# A two-helix minibinder against a Campylobacter YopX domain protein

A loop glutamate stands out at the binding site of this YopX protein domain-containing protein from Campylobacter, placing a negative charge beside a surface rich in leucine, phenylalanine and methionine. The binder is a 65-residue minibinder that lays two helices across this surface.

Target sequence (possibly a single domain of the protein): MKLKDFDFRIADKEKARDYIYHFDPKKFMEKMLIDTSLYETLELELWSGVCDKRGFRIYEGDIIECEAKITGLYKKVRGSVIFKDRCFYVLVNKDIYKLNTLLNIKLLGNIHEKKELLKD

Starting binder: SLEDRLGELKIELYRLFAEMKGVLRRMHETGTPTPEDIAEFMRIKAQFEATLAEYQRVIEAIEAQ

Modelled complex:
């Protein structure tokens, strides 16, 4: 199943798995009129244009492991994907690195399902 | 550049999504969607879908480089 092949996904902050991986996002938008209470918990998460080394699309809110260039050397880091200042970045603690400069990206999960991955 | 255009489209997509949520909030708070609210939501949704199509085209152009 290729739920991560869509141009965007809609995440429900309170219903972690129900809206990210089980629904075609275009069909889900049709449901928004049927259940207007969803307005408070829904967030848009765009595809970054980047795929991990296995070909999975990387969206805002994903948790990735990758190699970032730090002081001239590539180091393995882990963080969440964010959109800031018109670009996608991985957030590693308080530092951000542009997504398109990273090597060996591996999708681990997302902040809605596996936040514990960020505590390592 | 294509990257600049992509950034503009992302901002617009987030804006349009927030507008759709605003219409939903109004409908939810009043308890009954009006035909005017439904029409407004559908108009914004159409703008979102058009912007998303442009977003995909720009991503595909970047990937082809």
């Amino acid at each position: 199943m290729k739920l991560k092949d869509f141009d965007f996904r809609i995440a429900d902050k309170e219903k972690a798995r129900d809206y990210i991986y089980h629904f075609d996002p275009k069909k889900f938008m049709e449901k928004m009129l049927i259940d207007t209470s969803l307005y408070e918990t829904l967030e848009l998460e765009l595809w970054s244009g980047v795929c991990d080394k296995r070909g999975f699309r990387i969206y805002e809110g994903d948790i990735i492991e990758c190699e970032a260039k730090i002081t001239g050397l590539y180091k393995k880091v882990r963080g969440s994907v964010i959109f800031k200042d018109r670009c996608f970045y991985v957030l590693v603690n308080k530092d951000i690195y542009k997504l398109n400069t990273l090597l060996n990206i591996k999708l681990l999960g997302n902040i809605h399902e596996k936040k514990e991955l960020l505590k390592d | 550049s294509l990257e600049d255009r992509l950034g503009e489209l992302k901002i617009e997509l987030y804006r349009l999504f927030a507008e759709m949520k605003g219409v939903l909030r109004r409908m939810h708070e009043t308890g009954t969607p009006t035909p005017e609210d439904i029409a407004e939501f559908m108009r914004i949704k159409a703008q979102f879908e058009a912007t998303l199509a442009e977003y995909q085209r720009v991503i595909e152009a970047i990937e082809a480089q």

At the start, binder Tyr14 hydrogen bonds to that glutamate, target Glu60. Helix 1 runs from target Arg86 to Tyr39, while helix 2 covers target Leu33, Met29, Phe8 and Asp7.

All structures and binding effects here come from computation, not measurement. Each mutant is compared with the parent sequence, meaning the best design up to that point, and its substitutions carry forward only if it becomes the new parent. Substitutions always refer to the binder.

## 1. F17M/F41L/K45Q

In the model, F17M/F41L/K45Q renders the binder less sticky toward the target. Phe17 on helix 1 lies against target Ile10, Met32, Leu42, Glu43 and Leu44, whereas methionine keeps only Ile10. On helix 2, Leu41 trades target Met32 and Leu33 for Met29, and Gln45 moves from target Met29 to Phe23 and Pro25. Losing the aromatic rings probably leaves the hydrophobic surface poorly covered.

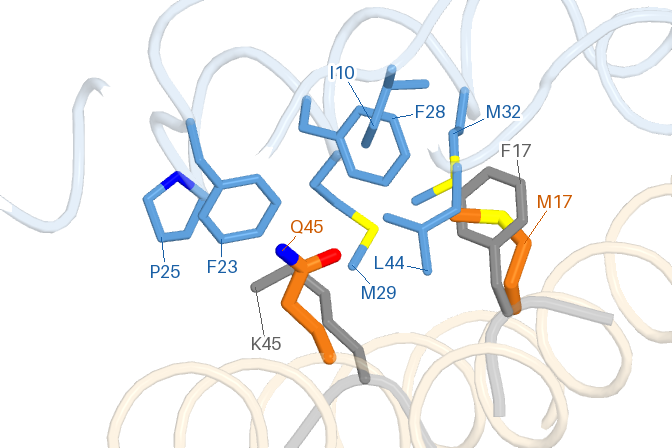
F17M and K45Q, with old side chains in gray and new ones in orange, near target residues in blue, including Ile10, Pro25, Met29 and Leu44. Throughout, dashed lines are the polar contacts of just the one model drawn; the description keeps to bonds found in a majority of the models.

## 2. L13P/R25Y/F41M

The predicted grip of the L13P/R25Y/F41M mutant on the target loosens. In the parent sequence, Leu13 touches target Leu46, Arg25 meets target Tyr39, and Phe41 covers target Met32 and Leu33. The mutant cannot be placed reliably, so its contacts are unknown. Proline lacks the backbone hydrogen bond donor that a helix needs and may distort helix 1.

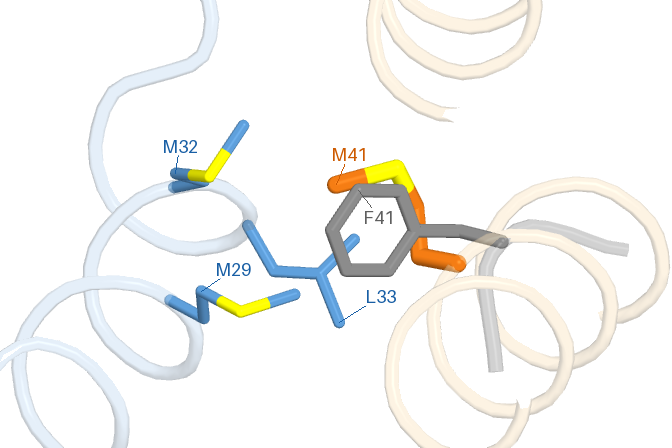
F41M near target Met29, Met32 and Leu33, with the mutant laid onto the earlier design's pose.

## 3. K10Q/I11V/E63M

The predicted call on K10Q/I11V/E63M is that it greatly enhances binding. On helix 1, Gln10 keeps the lysine's contacts with target Leu46 and Phe83 but gives up Phe88, and Val11 loses a faint touch on target Arg86. Met63, at the end of helix 2, settles against target Gly49, which the glutamate only grazes. Elsewhere, binder Glu3 gains a salt bridge to target Arg86, and binder Leu6 reaches target Phe83.

Removing a charge from beside a hydrophobic patch may help, though no substitution can be credited alone. This mutant becomes the parent sequence.

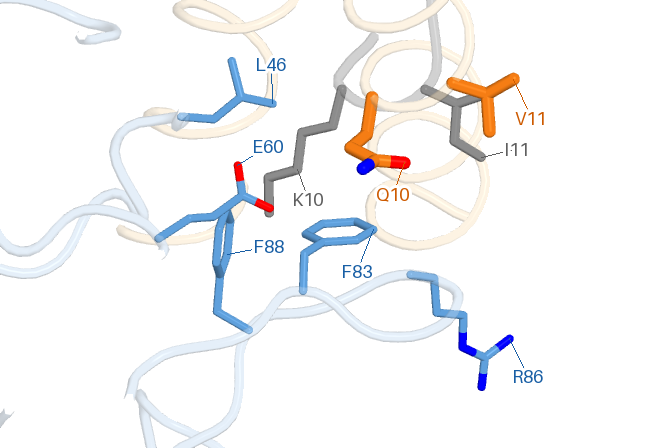
K10Q and I11V near target Leu46, Phe83, Arg86 and Phe88.

## 4. G7A/D37L/K45F

In predicted binding, G7A/D37L/K45F falls far short of the parent sequence. Ala7 on helix 1 rests against target Arg86, and Phe45 on helix 2 meets target Phe23 and Pro25 instead of Met29. The binder shifts, breaking the salt bridge from its Glu3 to target Arg86 and the hydrogen bond from its Tyr14 to the target Leu44 backbone. Binder position 37 makes no lasting contact before or after, and the contacts do not reveal what causes the shift.

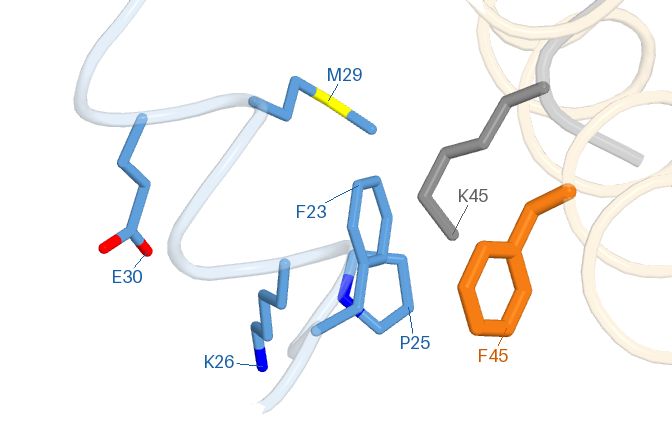
K45F near target Phe23, Pro25 and Met29.

## 5. E3Q/Y14M/M42R

As modelled, E3Q/Y14M/M42R makes the binder much less sticky. Binder Met14 still touches target Leu44 and Leu46 but loses the tyrosine's hydrogen bonds to target Glu60 and the Leu44 backbone. Neutral Gln3 gives up the binder's salt bridges to target Arg86 and Lys98. Binder Arg42, like the methionine it replaces, only brushes target Leu33. The lost polar links along helix 1 are the likeliest cause.

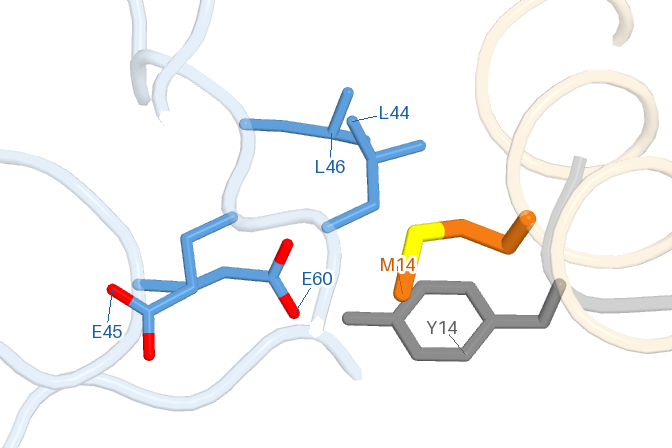
Y14M near target Leu44, Glu45, Leu46 and Glu60.

## 6. G7A/P33K/K45F

With G7A/P33K/K45F, the computed grip on the target tightens. In the binder's loop, where proline makes no stable contact, Lys33 hydrogen bonds to the backbone of target Leu33 and Ile34. Binder Phe45 keeps target Met29 and adds Pro25 and Phe28, nonpolar partners that suit a ring. Binder Ala7 rests on target Arg86, which loses its salt bridge to binder Glu3 but gains a backbone hydrogen bond with binder Asp4.

Mutant 4 shares G7A/K45F, so the opposite outcomes trace to adding P33K, omitting D37L, or both. All three substitutions join the parent sequence.

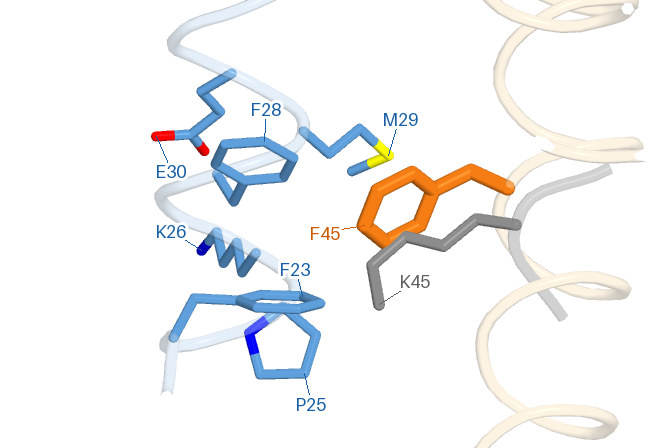
K45F near target Pro25, Phe28 and Met29.

## 7. K21R/R25Y/L52A

For K21R/R25Y/L52A, the prediction is sharply reduced binding. Lys21 on helix 1 lies along target Tyr39, hydrogen bonds to the target Leu42 backbone and pairs with target Glu43. Arginine, despite its matching charge, only bonds to the Tyr39 backbone, while binder Tyr25 keeps the existing Tyr39 contact. On helix 2, Ala52 no longer reaches target Phe8 and Phe23. The pose shifts, perhaps because both helices lose support.

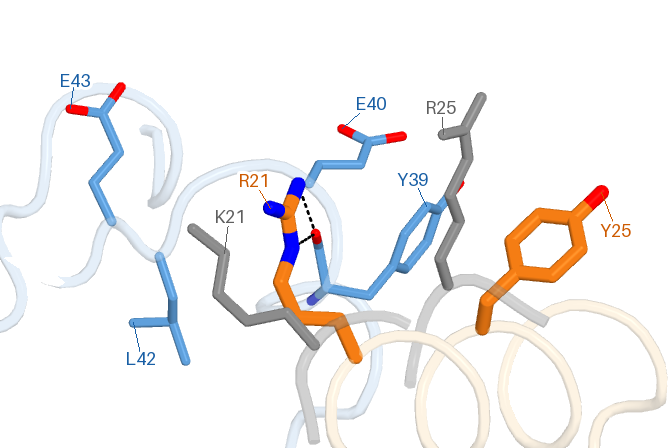
K21R and R25Y near target Tyr39, Leu42 and Glu43.

## 8. E8Q/Y14D/F45K

The E8Q/Y14D/F45K mutant's modelled binding badly underperforms the parent sequence. Binder Tyr14 contacts target Leu44, Leu46 and Phe83 and hydrogen bonds to Glu60. Aspartate merely grazes Leu44, and its charge may be unwelcome near Glu60. Binder Lys45 keeps target Met29 but loses Pro25 and Phe28, and the pose shifts. Binder Gln8 gives up only a marginal contact with target Arg86.

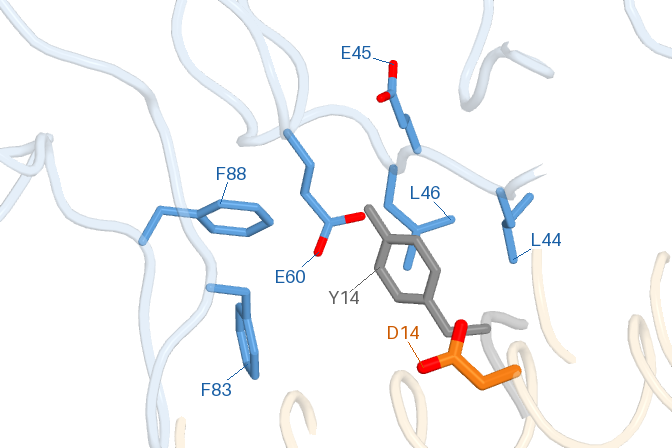
Y14D near target Leu44, Leu46, Glu60 and Phe83.

## 9. Y14V/K21M/Q56K

Y14V/K21M/Q56K is predicted to leave the binder far less sticky. Binder Val14 is short and scarcely reaches target Leu44 and Leu46, suggesting that hydrophobic character alone is not enough here. Binder Met21 stays against target Tyr39, but without the amine it loses the links to target Leu42 and Glu43. Binder Lys56 touches target Asp7 as glutamine does, without gaining a salt bridge.

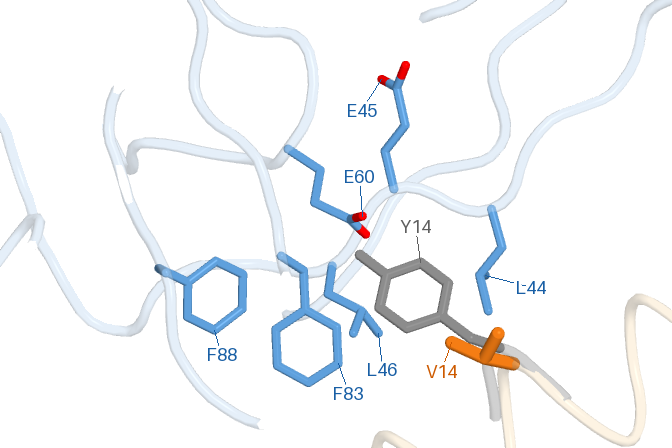
Y14V near target Leu44, Leu46, Glu60 and Phe83.

## 10. F45E/L52M/M63Q

The expected grip of the F45E/L52M/M63Q mutant loosens greatly. All three substitutions lie on helix 2. Glu45 retains target Met29 but loses Pro25 and Phe28, and Met52 retains target Phe8 but loses Phe23. Gln63 remains at the fringe, near target Trp47 and Arg57. Thinner packing and a carboxylate facing a nonpolar patch plausibly account for the drop.

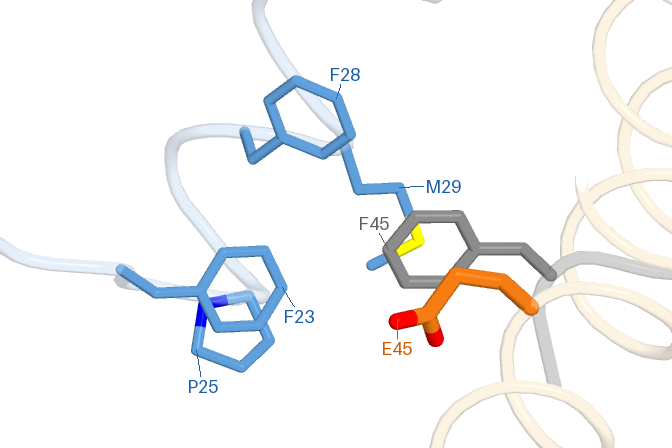
F45E near target Phe23, Pro25, Phe28 and Met29.

## 11. K21Y/R25K/L52F

The computed call on K21Y/R25K/L52F is that it strongly reduces binding. No dependable pose emerges, so only the old contacts can guide an explanation. Tyrosine cannot reproduce the salt bridge from binder Lys21 to target Glu43, and binder Phe52 may crowd target Phe8 and Phe23. R25K, beside target Tyr39, preserves the charge and is chemically the mildest change.

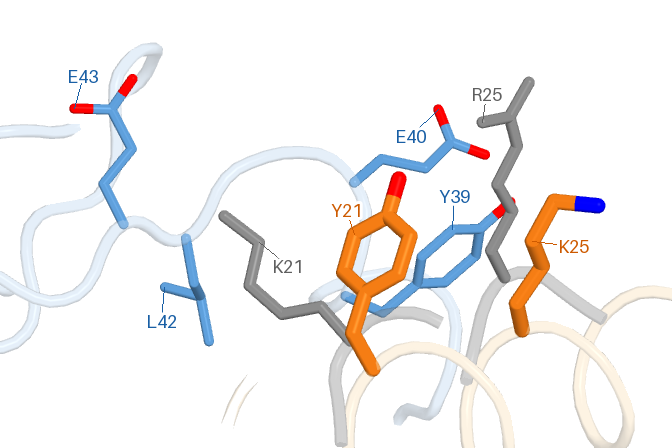
K21Y and R25K near target Tyr39, Glu40, Leu42 and Glu43.

## 12. Q10F/F45I/L52I

Predicted binding for Q10F/F45I/L52I trails the parent sequence by a wide margin. Binder Phe10 and Ile52 both pick up target Phe6, while losing target Phe88 and Phe23 respectively. Binder Ile45 loses target Phe28, and binder Leu13 comes off target Leu46. All the new side chains are hydrophobic, so the trouble may be their shape, or the lower helix preference of beta-branched isoleucine.

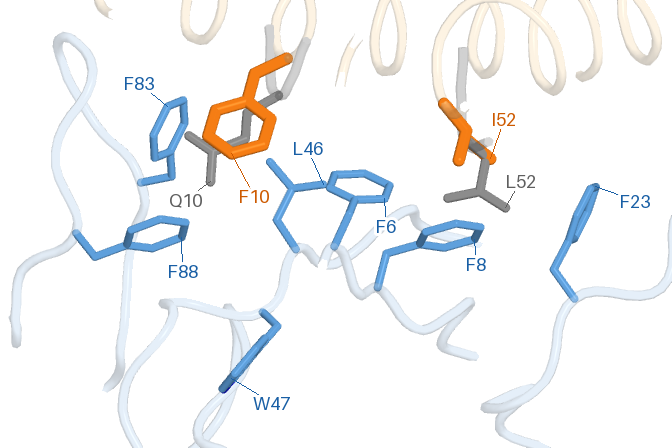
Q10F and L52I near target Phe6, Phe8, Phe23, Leu46 and Phe88.

## 13. L24K/H28K/M63A

In the model, L24K/H28K/M63A renders the binder much less sticky. On helix 1, Lys24 gains a hydrogen bond to the target Met32 backbone but loses the leucine's contact with target Leu33. Binder Lys28 forms a salt bridge with target Glu40, abandoning the histidine's hydrogen bond to target Thr36 and its fit against Thr36, Ser37 and Tyr39. Binder Ala63 loses only glancing contacts. The new polar bonds apparently fail to repay the lost packing and the cost of a charge among nonpolar residues.

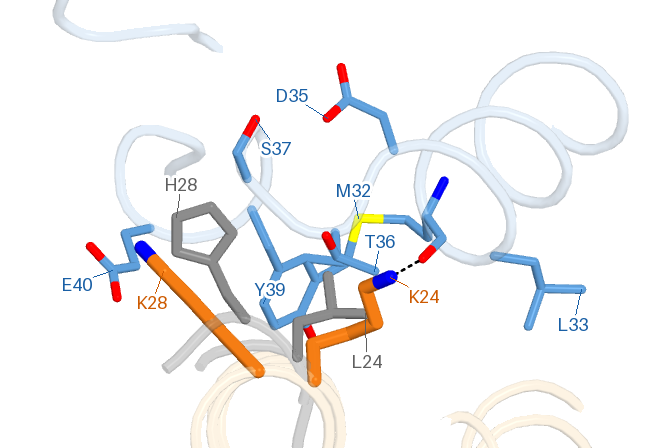
L24K and H28K near target Met32, Leu33, Thr36, Tyr39 and Glu40.

## 14. A7G/L24F/F45Y

With A7G/L24F/F45Y, the modelled grip slackens severely. Binder Gly7 lacks the methyl group that rests on target Arg86. Binder Phe24 keeps target Met32 and Leu33 but loses Tyr39, and binder Tyr45 leaves target Phe28 and Met29 for Phe23 while keeping Pro25. These spots may have little tolerance for extra bulk or a hydroxyl, although the effects cannot be separated.

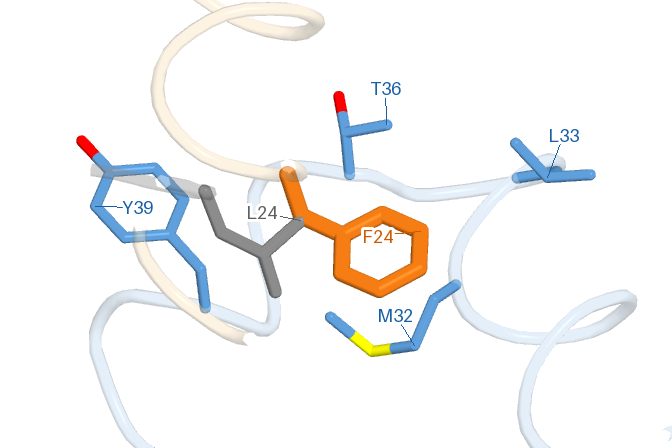
L24F near target Met32, Leu33, Thr36 and Tyr39.

## 15. Y14K/A18E/K33P

For Y14K/A18E/K33P, the prediction is a large reduction in binding. Binder Lys14 forms a salt bridge with target Glu60, bonds to the Leu44 backbone and still touches Leu46 and Phe83, but it lacks the ring's packing against Leu44. Binder Glu18 brings a like charge close to target Glu43, where alanine makes no lasting contact. Binder Pro33 removes the loop's hydrogen bonds to target Leu33 and Ile34. Any of these could contribute.

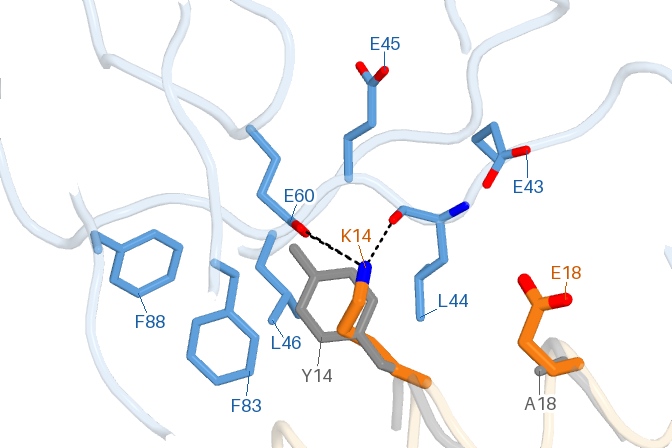
Y14K and A18E near target Glu43, Leu44, Leu46 and Glu60.

## 16. Q10M/Y14M/E49N

The Q10M/Y14M/E49N mutant's computed binding heavily underperforms the parent sequence. Binder Met10 and Asn49 keep the partners of the residues they replace. Binder Met14 holds target Leu44 and Leu46 but loses Phe83 and the hydrogen bonds to Glu60 and the Leu46 backbone. Binder Leu13 and Tyr55 also come off target Leu46. As in mutant 5, the missing tyrosine is a likely cause.

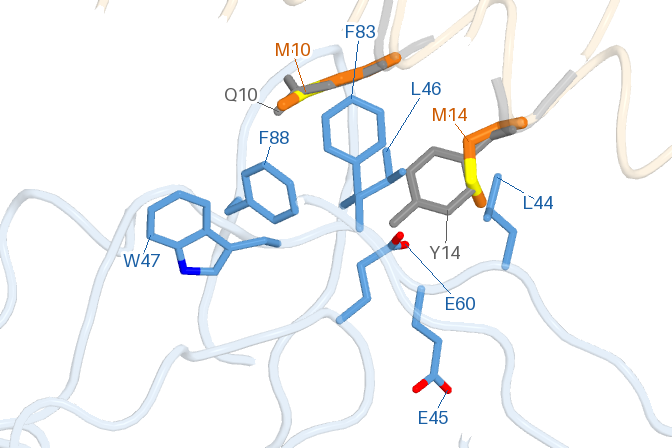
Y14M and Q10M near target Leu44, Leu46, Glu60, Phe83 and Phe88.

## The best design and what the target favors

Mutant 6 is the best design overall, with far stronger predicted binding than the start. It carries K10Q/I11V/E63M together with G7A/P33K/K45F.

Final binder: SLEDRLAELQVELYRLFAEMKGVLRRMHETGTKTPEDIAEFMRIFAQFEATLAEYQRVIEAIMAQ

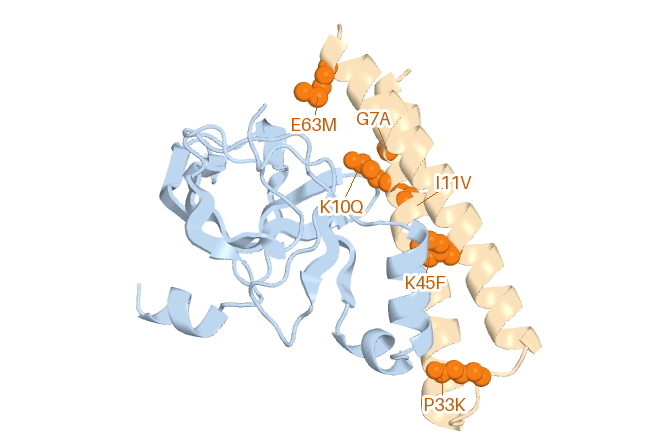
The whole final complex, with the target in pale blue, the binder in pale orange and side chains that differ from the start as orange spheres.

Every mutant combines substitutions, so preferences at single positions are inferences. On helix 1, the predictions most consistently favor Tyr14, which both covers target Leu44, Leu46 and Phe83 and hydrogen bonds to Glu60. They also favor neutral Gln10 beside that patch, aromatic Phe17 over target Ile10 and Leu42, and Lys21 paired with target Glu43. Further along, Leu24 suits target Met32, Leu33 and Tyr39, and His28 suits target Thr36.

In the binder's loop, the favored residue is Lys33, which reaches the target backbone. Helix 2 does best with closely fitted nonpolar side chains: Phe41 on target Met32 and Leu33, Phe45 on target Pro25, Phe28 and Met29, and Leu52 on target Phe8 and Phe23.

The predictions argue against replacing binder Tyr14 or Lys21, putting proline inside helix 1, or placing an acid near target Glu43. They also disfavor charges at binder positions 24 and 45, and even hydrophobic swaps that change the shape of positions 24, 45 and 52.